# A nanobody against a bacterial phosphomannomutase

The surface this nanobody covers is built mostly of helices and their connecting loops, with nonpolar side chains lying among charged ones. It belongs to a phosphomannomutase from Bacillota, and the sequence may represent just one domain.

Target: MQYRDTGRNSKCTPESWNKARKELIDAIVCMGYPEEFGEMIARNLRSEKMMRRMTAYLFSAKPRTAEEIADEMLALMSDRERWIAKKESEQANARYNEFLNGRSEEESK

Starting nanobody: QVQLQESGGGLVQPGGSLRLSCAASGSISSDYLLGWYRQPPGKQREWVATILNRGFIFYADSVKGRFAISRDNAKNTVYLQMNDLKPEDTAVYYCNANYRGTDSWGQGTQVTVSS

Backbone model:
């Protein structure tokens, strides 16, 4: 077993990641949005780097709507991550609409 | 500013379904962040789902795949379809509208899931 002084002293520590997450969520809450919205933004961004970029955006651009915030979140995600998140939301809506339409057709019979 | 009224709660057996409705007294513009929260007996209020005007949706992990939030802006109404209900879903359900940092809450509707 060898001792080494490596990336554990870098900016990418569990503490550094938790700090970036907290600062992002605090910024969202400071704008008056629910903490859970901030938590979902942070979850979708995933990485410390993207969360720090999002926080900087919030302070500089001062978006006025939740739609603007969500749009920037999507812009910061990779193309693959963005596509997956959008498809999951669309599938949930489609299943709900199909459920309602199917139930109505059965009831009319 | 906006007044919210929930309806559709009740008693249902495990595995059953309920549809909650939340009627707003004023116009719900694109600036509103709309959602559902719940408060289980003896516990703190917890978030359930959020919907944006363009239809982008977030769910709590505990309800993803079972619950579906939707909105009808023409009727000023938000819905929560709850399927495959479990005893742990028992709570008072609250509709929430957040307009530029200001929350409006409904009075709540009781959902009880019990055999």
């Amino acid at each position: 077993m060898q001792y080494r002084d490596t990336g554990r002293n870098s900016k990418c520590t569990p503490e550094s990641w938790n700090k970036a997450r907290k600062e992002l969520i605090d910024a969202i809450v400071c704008m008056g949005y629910p903490e859970e919205f901030g938590e979902m933004i942070a979850r979708n961004l995933r990485s410390e780097k993207m969360m720090r970029r999002m926080t900087a955006y919030l302070f500089s651009a001062k978006p006025r709507t939740a739609e603007e915030i969500a749009d920037e979140m999507l812009a910061l995600m990779s193309d693959r991550e963005r596509w997956i998140a959008k498809k999951e939301s669309e599938q949930a809506n489609a299943r709900y609409n199909e459920f309602l339409n199917g139930r109505s057709e059965e009831e009319s019979k | 500013q906006v007044q919210l009224q929930e309806s559709g709660g009740g008693l249902v057996q495990p595995g059953g379904s309920l549809r909650l409705s939340c009627a707003a007294s004023g116009s719900i513009s694109s600036d509103y962040l709309l959602g559902w929260y719940r408060q289980p007996p003896g516990k703190q209020r917890e978030w359930v789902a959020t919907i944006l005007n363009r239809g982008f949706i977030f769910y709590a992990d505990s309800v993803k795949g079972r619950f579906a939030i939707s909105r009808d802006n023409a009727k000023n109404t938000v819905y929560l379809q709850m399927n495959d209900l479990k005893p742990e879903d028992t709570a008072v359900y609250y509709c929430n509208a957040n307009y530029r940092g200001t929350d409006s809450w409904g009075q709540g509707t009781q959902v009880t899931v019990s055999s």

All structures and binding outcomes here are computed predictions, not measurements. Residues are numbered sequentially along each chain, without an antibody numbering scheme. Every swap is in the binder, and each variant is built on and compared with the incumbent, the best design so far.

## D31L, L52V, F56N and I57N

In CDR1, D31 rests against target T65. In CDR2, L52 meets target A66, F56 meets target L74, and the backbone of I57 hydrogen-bonds to target S89. Do these swaps bring about stronger predicted binding?

No, it weakens, and the starting design stays. The variant finds no reliable pose. Trimming or replacing nonpolar CDR2 side chains may cost too much buried surface, but no single swap can be blamed.

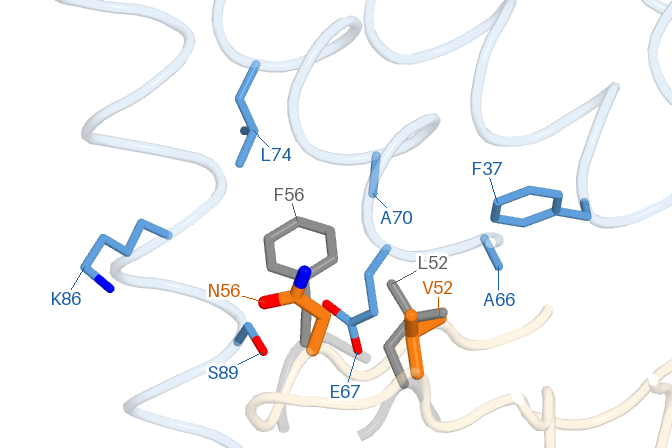
L52V and F56N are laid onto the earlier pose near target F37, A66, E67 and L74, with old side chains gray, new ones orange and target residues blue. These views use one predicted model apiece and draw its polar contacts as dashes; only those that persist from model to model count as bonds in the text.

## F58W and G101S

F58 in CDR2 lies against target M40, while G101 in CDR3 grazes target M31 and G32. With both swapped, would you expect a stronger or weaker binder?

Stronger, in the prediction, and both swaps carry forward. W58 keeps target M40, adds F37 and hydrogen-bonds to the backbone of E36. Binder Y37 also engages target E36, although binder W47 loses M40. S101 still only grazes the target, so tryptophan's broad ring and NH donor are the likelier cause, though neither swap is tested alone.

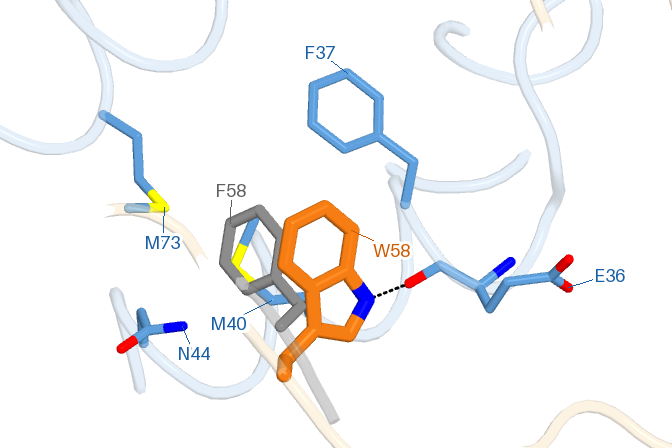
F58W is shown with target E36, F37 and M40.

## F56L

F56 now spreads across target M40, A70, M73 and L74. Suppose leucine takes its place: is that an upgrade for modelled binding?

Yes, an upgrade, and L56 joins the incumbent. It only brushes target M40, A70, M73 and S89, but binder I57 gains contact and a backbone hydrogen bond with target S89, and framework Y79 reaches target Y96. Binder L52 loses target A66. Perhaps a smaller side chain beside W58 lets the loop settle better.

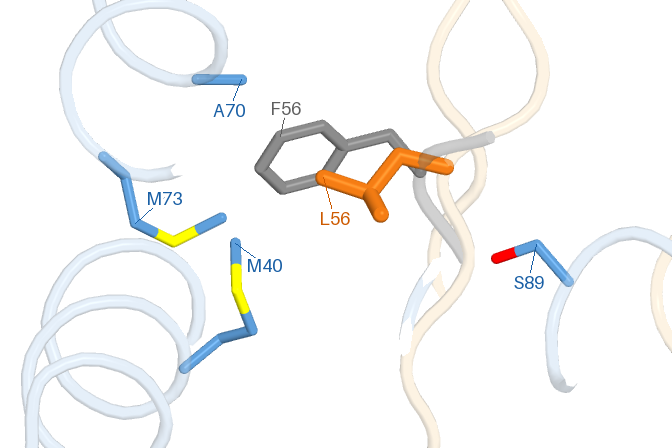
F56L is shown near target M40, A70 and M73, with the old binder laid onto the new pose.

## L33V, L56M, R100H and S101L

L33 in CDR1 nestles among target Y33, P34, F37 and A66. R100 in CDR3 meets target Y33 and hydrogen-bonds to the backbone of R64, while L56 and S101 make only glancing contacts. Would this variant hurt the predicted grip?

Yes, badly. The pose shifts, V33 retains only target Y33, and H100 loses the hydrogen bond. M56 reaches target M73 and L74, and L101 meets G32, but the binder's contacts with target S89 and Y96 are lost. Valine may be too short for the nonpolar patch, though the swaps are not separated.

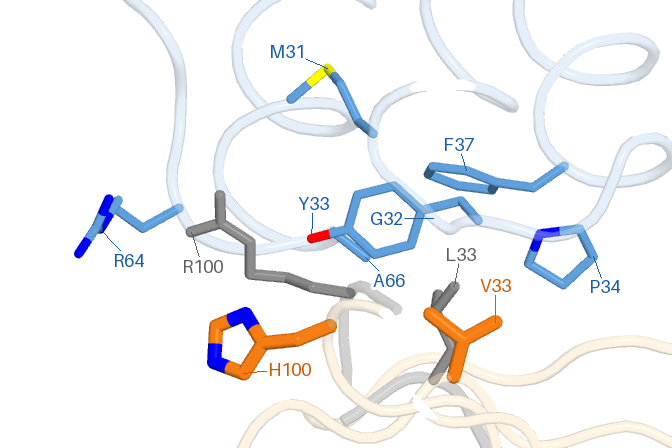
R100H and L33V are shown with target Y33, P34, F37, R64 and A66.

## W58Y

W58 covers target F37 and M40 and bonds to the E36 backbone. Does tyrosine here bring about stronger predicted binding?

No, it weakens sharply, and no dependable pose emerges. Phenylalanine does give a pose in the starting design, so ring size alone is an unlikely explanation. Tyrosine's hydroxyl may be poorly placed, unable to stand in for tryptophan's NH.

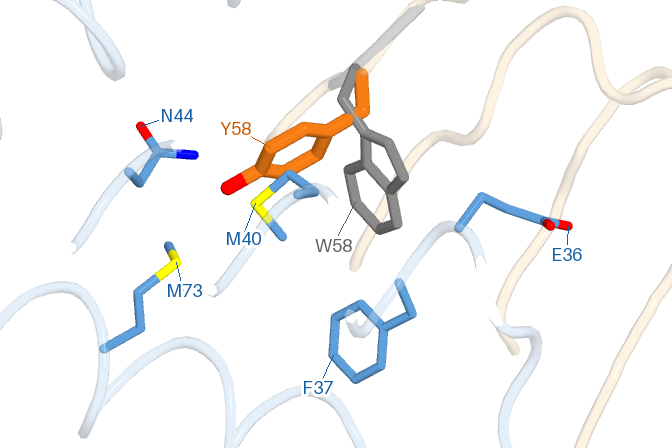
W58Y is laid onto the earlier pose beside target E36, F37 and M40.

## Y59F

Y59 in CDR2 just skims target A92. Without its hydroxyl, would you call the modelled binder stronger or weaker?

Neither; it is comparable, and the incumbent stays. F59 makes no lasting target contact, which suggests the hydroxyl contributes little at this edge of the interface.

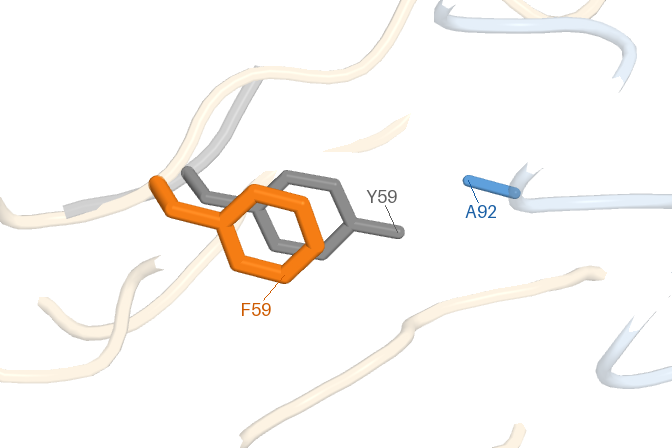
Y59F is shown near target A92.

## G55E and N98P

The backbone of G55 in CDR2 hydrogen-bonds to target S89, and N98 in CDR3 lies against target P34. Suppose both are swapped: is that an upgrade?

No, a large predicted downgrade. E55 keeps the backbone bond and forms a salt bridge with target K86, but also approaches the like-charged E90. P98 still touches target P34. Despite some gains elsewhere, binder N53 and R54 lose their backbone bonds to target E67. Losing a flexible glycine or adding a rigid proline could each distort a loop.

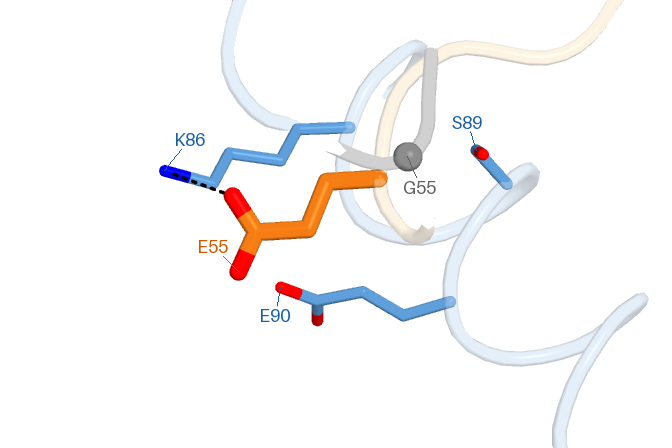
G55E is shown with target K86, S89 and E90.

## L52F

L52 now leans on target E67. Would phenylalanine here hurt the modelled grip?

Yes, severely. F52 reaches target A66, E67 and A70, yet binder W58 loses its bond to the E36 backbone and I57 lets go of target S89. The ring probably wedges CDR2 away from the surface, buying local contact at its neighbours' expense.

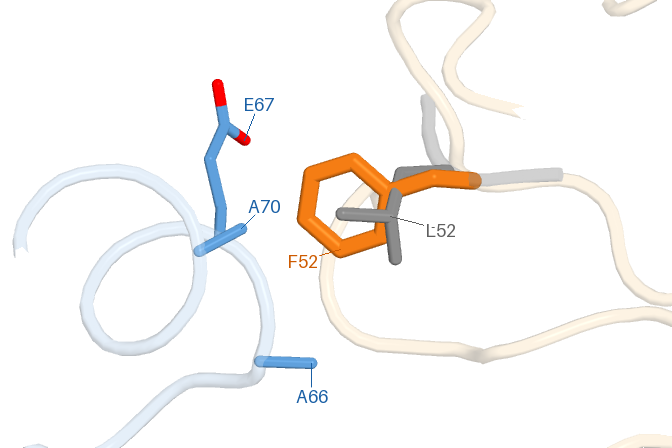
L52F is shown with target A66, E67 and A70.

## L33I and I51Y

L33 sits among target Y33, P34, F37 and A66, while I51 in CDR2 hardly reaches target N93. Does this pair bring about stronger predicted binding?

No, it is far weaker, with no trustworthy pose. Isoleucine branches closer to the backbone than leucine and may fit the patch poorly, or the bulky tyrosine may disturb CDR2. Either could be responsible.

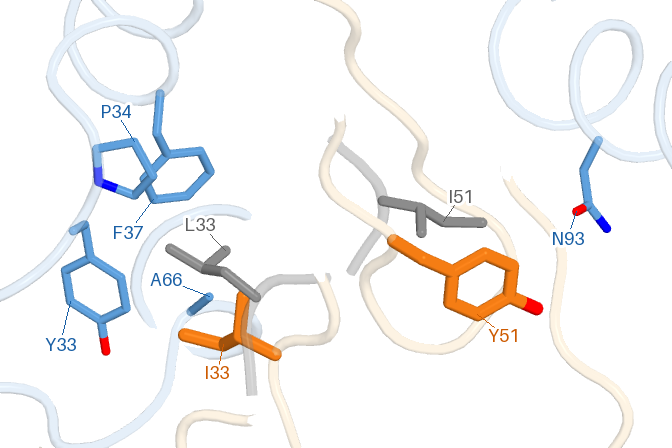
L33I and I51Y are shown with target Y33, P34, F37, A66 and N93.

## L33E, L56R, Y59E and R100I

L33 occupies that same patch, L56 and Y59 touch the target lightly, and R100 meets target Y33 and the R64 backbone. With these swaps, would you expect a stronger or weaker binder?

Much weaker, by prediction, and the model settles on no convincing pose. Burying a charge beside target P34 and F37 is plausibly costly, but the other swaps may share the blame.

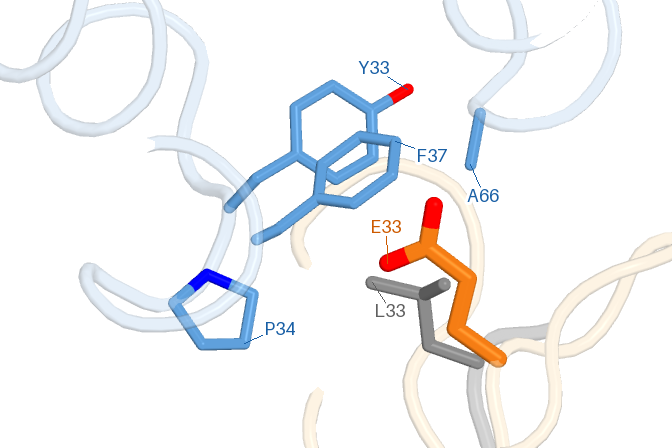
L33E is laid onto the earlier pose among target Y33, P34, F37 and A66.

## D31Y

D31 rests against target T65. Suppose it becomes tyrosine: is that an upgrade for computed binding?

No, a downgrade. Y31 still meets T65, but binder R54 loses its salt bridge to target E67, and I57 loses some contact with target S89. The ring finds no new partner and may nudge the neighbouring loop.

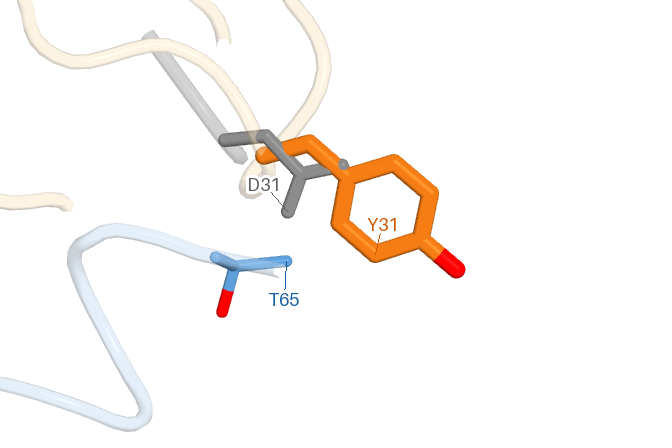
D31Y is shown beside target T65.

## D31P

Consider again D31 and its contact with target T65. Would proline hurt the predicted grip?

No, it holds about steady, and the incumbent stays. P31 keeps the contact, although binder D61 loses its salt bridge to target R43 and R100 its bond to the R64 backbone. Apparently position 31 can do without its negative charge.

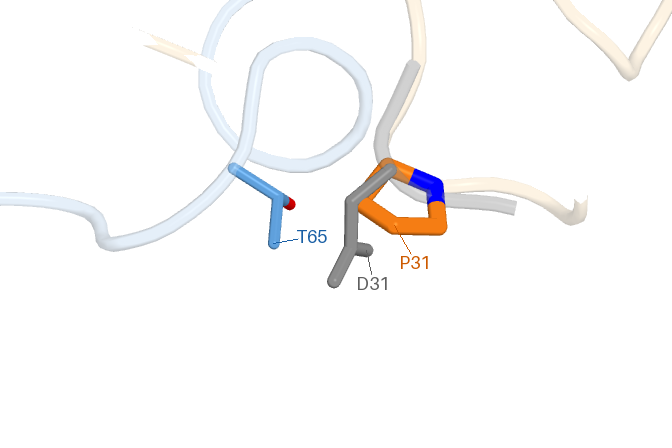
D31P is shown beside target T65.

## D31S, Y32G, S101G and T102R

D31 meets target T65, and S101 grazes target M31 and G32. Binder Y32 and T102 have no persistent target contact. Do these swaps bring about stronger predicted binding?

Yes, and all carry forward, restoring the original glycine at 101. S31 keeps target T65, G101 stays peripheral, and binder G32 and R102 find no steady partner. Binder L52 regains target A66 and R100 settles against target R64, while N53 and R54 lose backbone bonds to target E67 and I57 loses contact with S89. Smaller side chains may let the loops seat better, but the contacts do not clearly explain the gain.

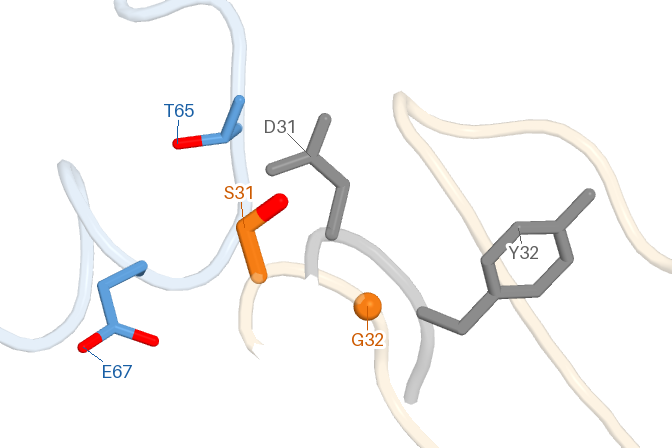
D31S and Y32G are shown near target T65 and E67.

## N98T

N98 now hydrogen-bonds to the backbone of target G32 and lies against P34. With threonine here, would you call the modelled binder stronger or weaker?

Far weaker. T98 loses both interactions and touches target Y33 instead, and a regained backbone bond from binder N53 to target E67 does not compensate. Asparagine's amide seems to offer reach and bonding geometry that threonine, like proline, lacks.

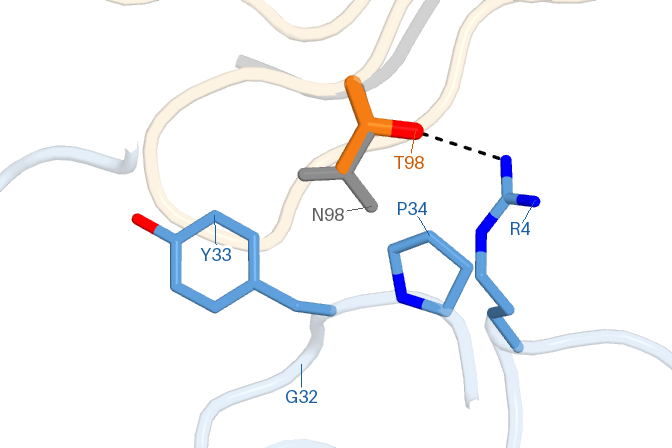
N98T is shown with target G32, Y33 and P34.

## S31E, L52V, I57P and Y59D

S31 meets target T65, L52 meets target A66 and E67, and I57 and Y59 now lack stable contacts. Suppose all are swapped: is that an upgrade?

No, a predicted downgrade. E31 leaves T65 and brushes target E67, while V52 trades target A66 for A70. P57 and D59 remain unengaged, and binder R100 picks up target T65. Acid near acid and a shortened side chain at 52 are both plausible costs.

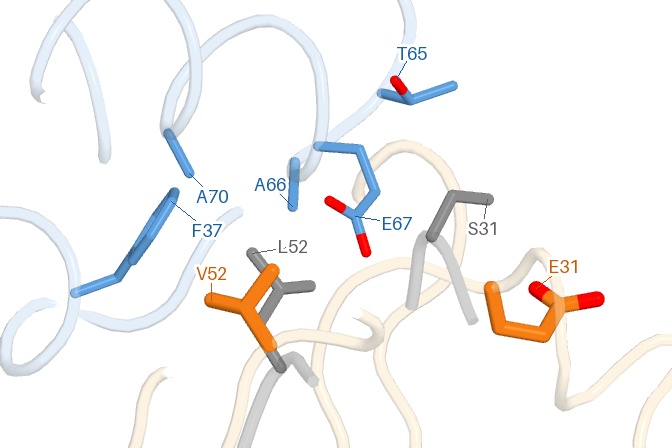
L52V and S31E are shown with target T65, A66, E67 and A70.

## S30R, S31K, R54S and L56I

S30 in CDR1 skims target E67, S31 meets target T65, R54 has no regular partner, and L56 lies against target M40. Would this variant hurt the computed grip?

Yes, it weakens it. R30 forms no salt bridge with target E67, K31 loosens from T65, and S54 stays unengaged. I56 adds target L74, but binder N98 loses target P34. The long CDR1 side chains may unsettle the fit, though no swap is isolated.

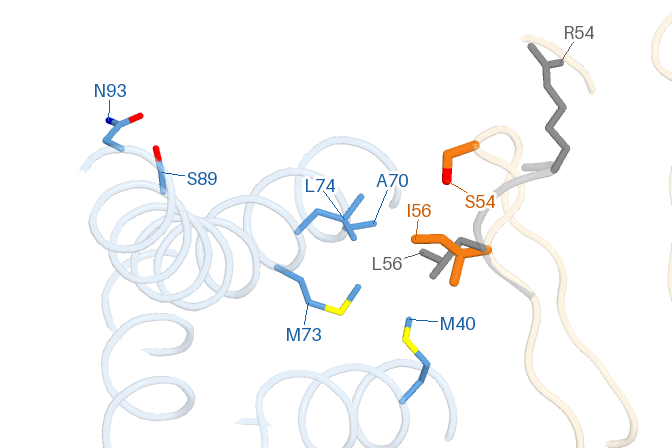
L56I and R54S are shown near target M40, A70, M73 and L74.

## What this target wants

The best design carries D31S, Y32G, F56L, F58W and T102R. It has a confidently modelled interface and is predicted to bind far better than the start.

Final nanobody: QVQLQESGGGLVQPGGSLRLSCAASGSISSSGLLGWYRQPPGKQREWVATILNRGLIWYADSVKGRFAISRDNAKNTVYLQMNDLKPEDTAVYYCNANYRGRDSWGQGTQVTVSS

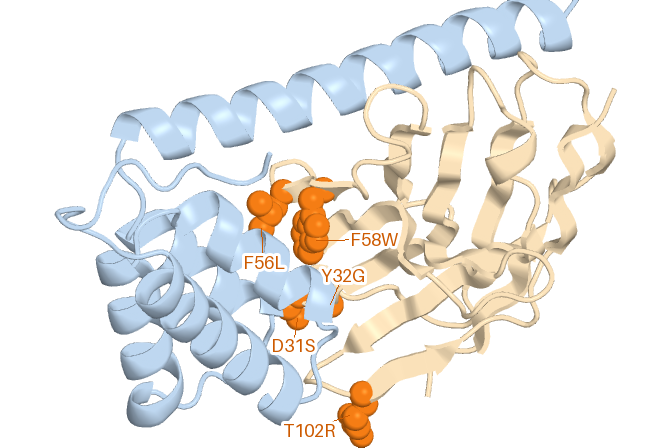
The final complex shows the target in pale blue, the binder in pale orange and side chains that differ from the start as orange spheres.

The predictions favor a nonpolar core held by well-placed hydrogen bonds. Binder W58 covers target F37 and M40 while bonding to the E36 backbone, and binder N98 meets target P34 while bonding to the G32 backbone. Leucine suits binder position 52, against target A66 and E67, and position 56, against M40. It also appears to suit position 33, against target P34, F37 and A66, although that position only changes alongside others.

Around this core, binder Y37 and W47 engage target E36, N53 bonds to target E67, and D61 pairs with target R43. A compact side chain at binder position 31 is favored beside target T65, while positions 59 and 101 seem to contribute little directly.

The predictions argue against tyrosine at 58, threonine at 98, aromatic rings at 31 and 52, and, less certainly, charge or branching near the backbone at 33. They also discourage adding a contact that dislodges others nearby.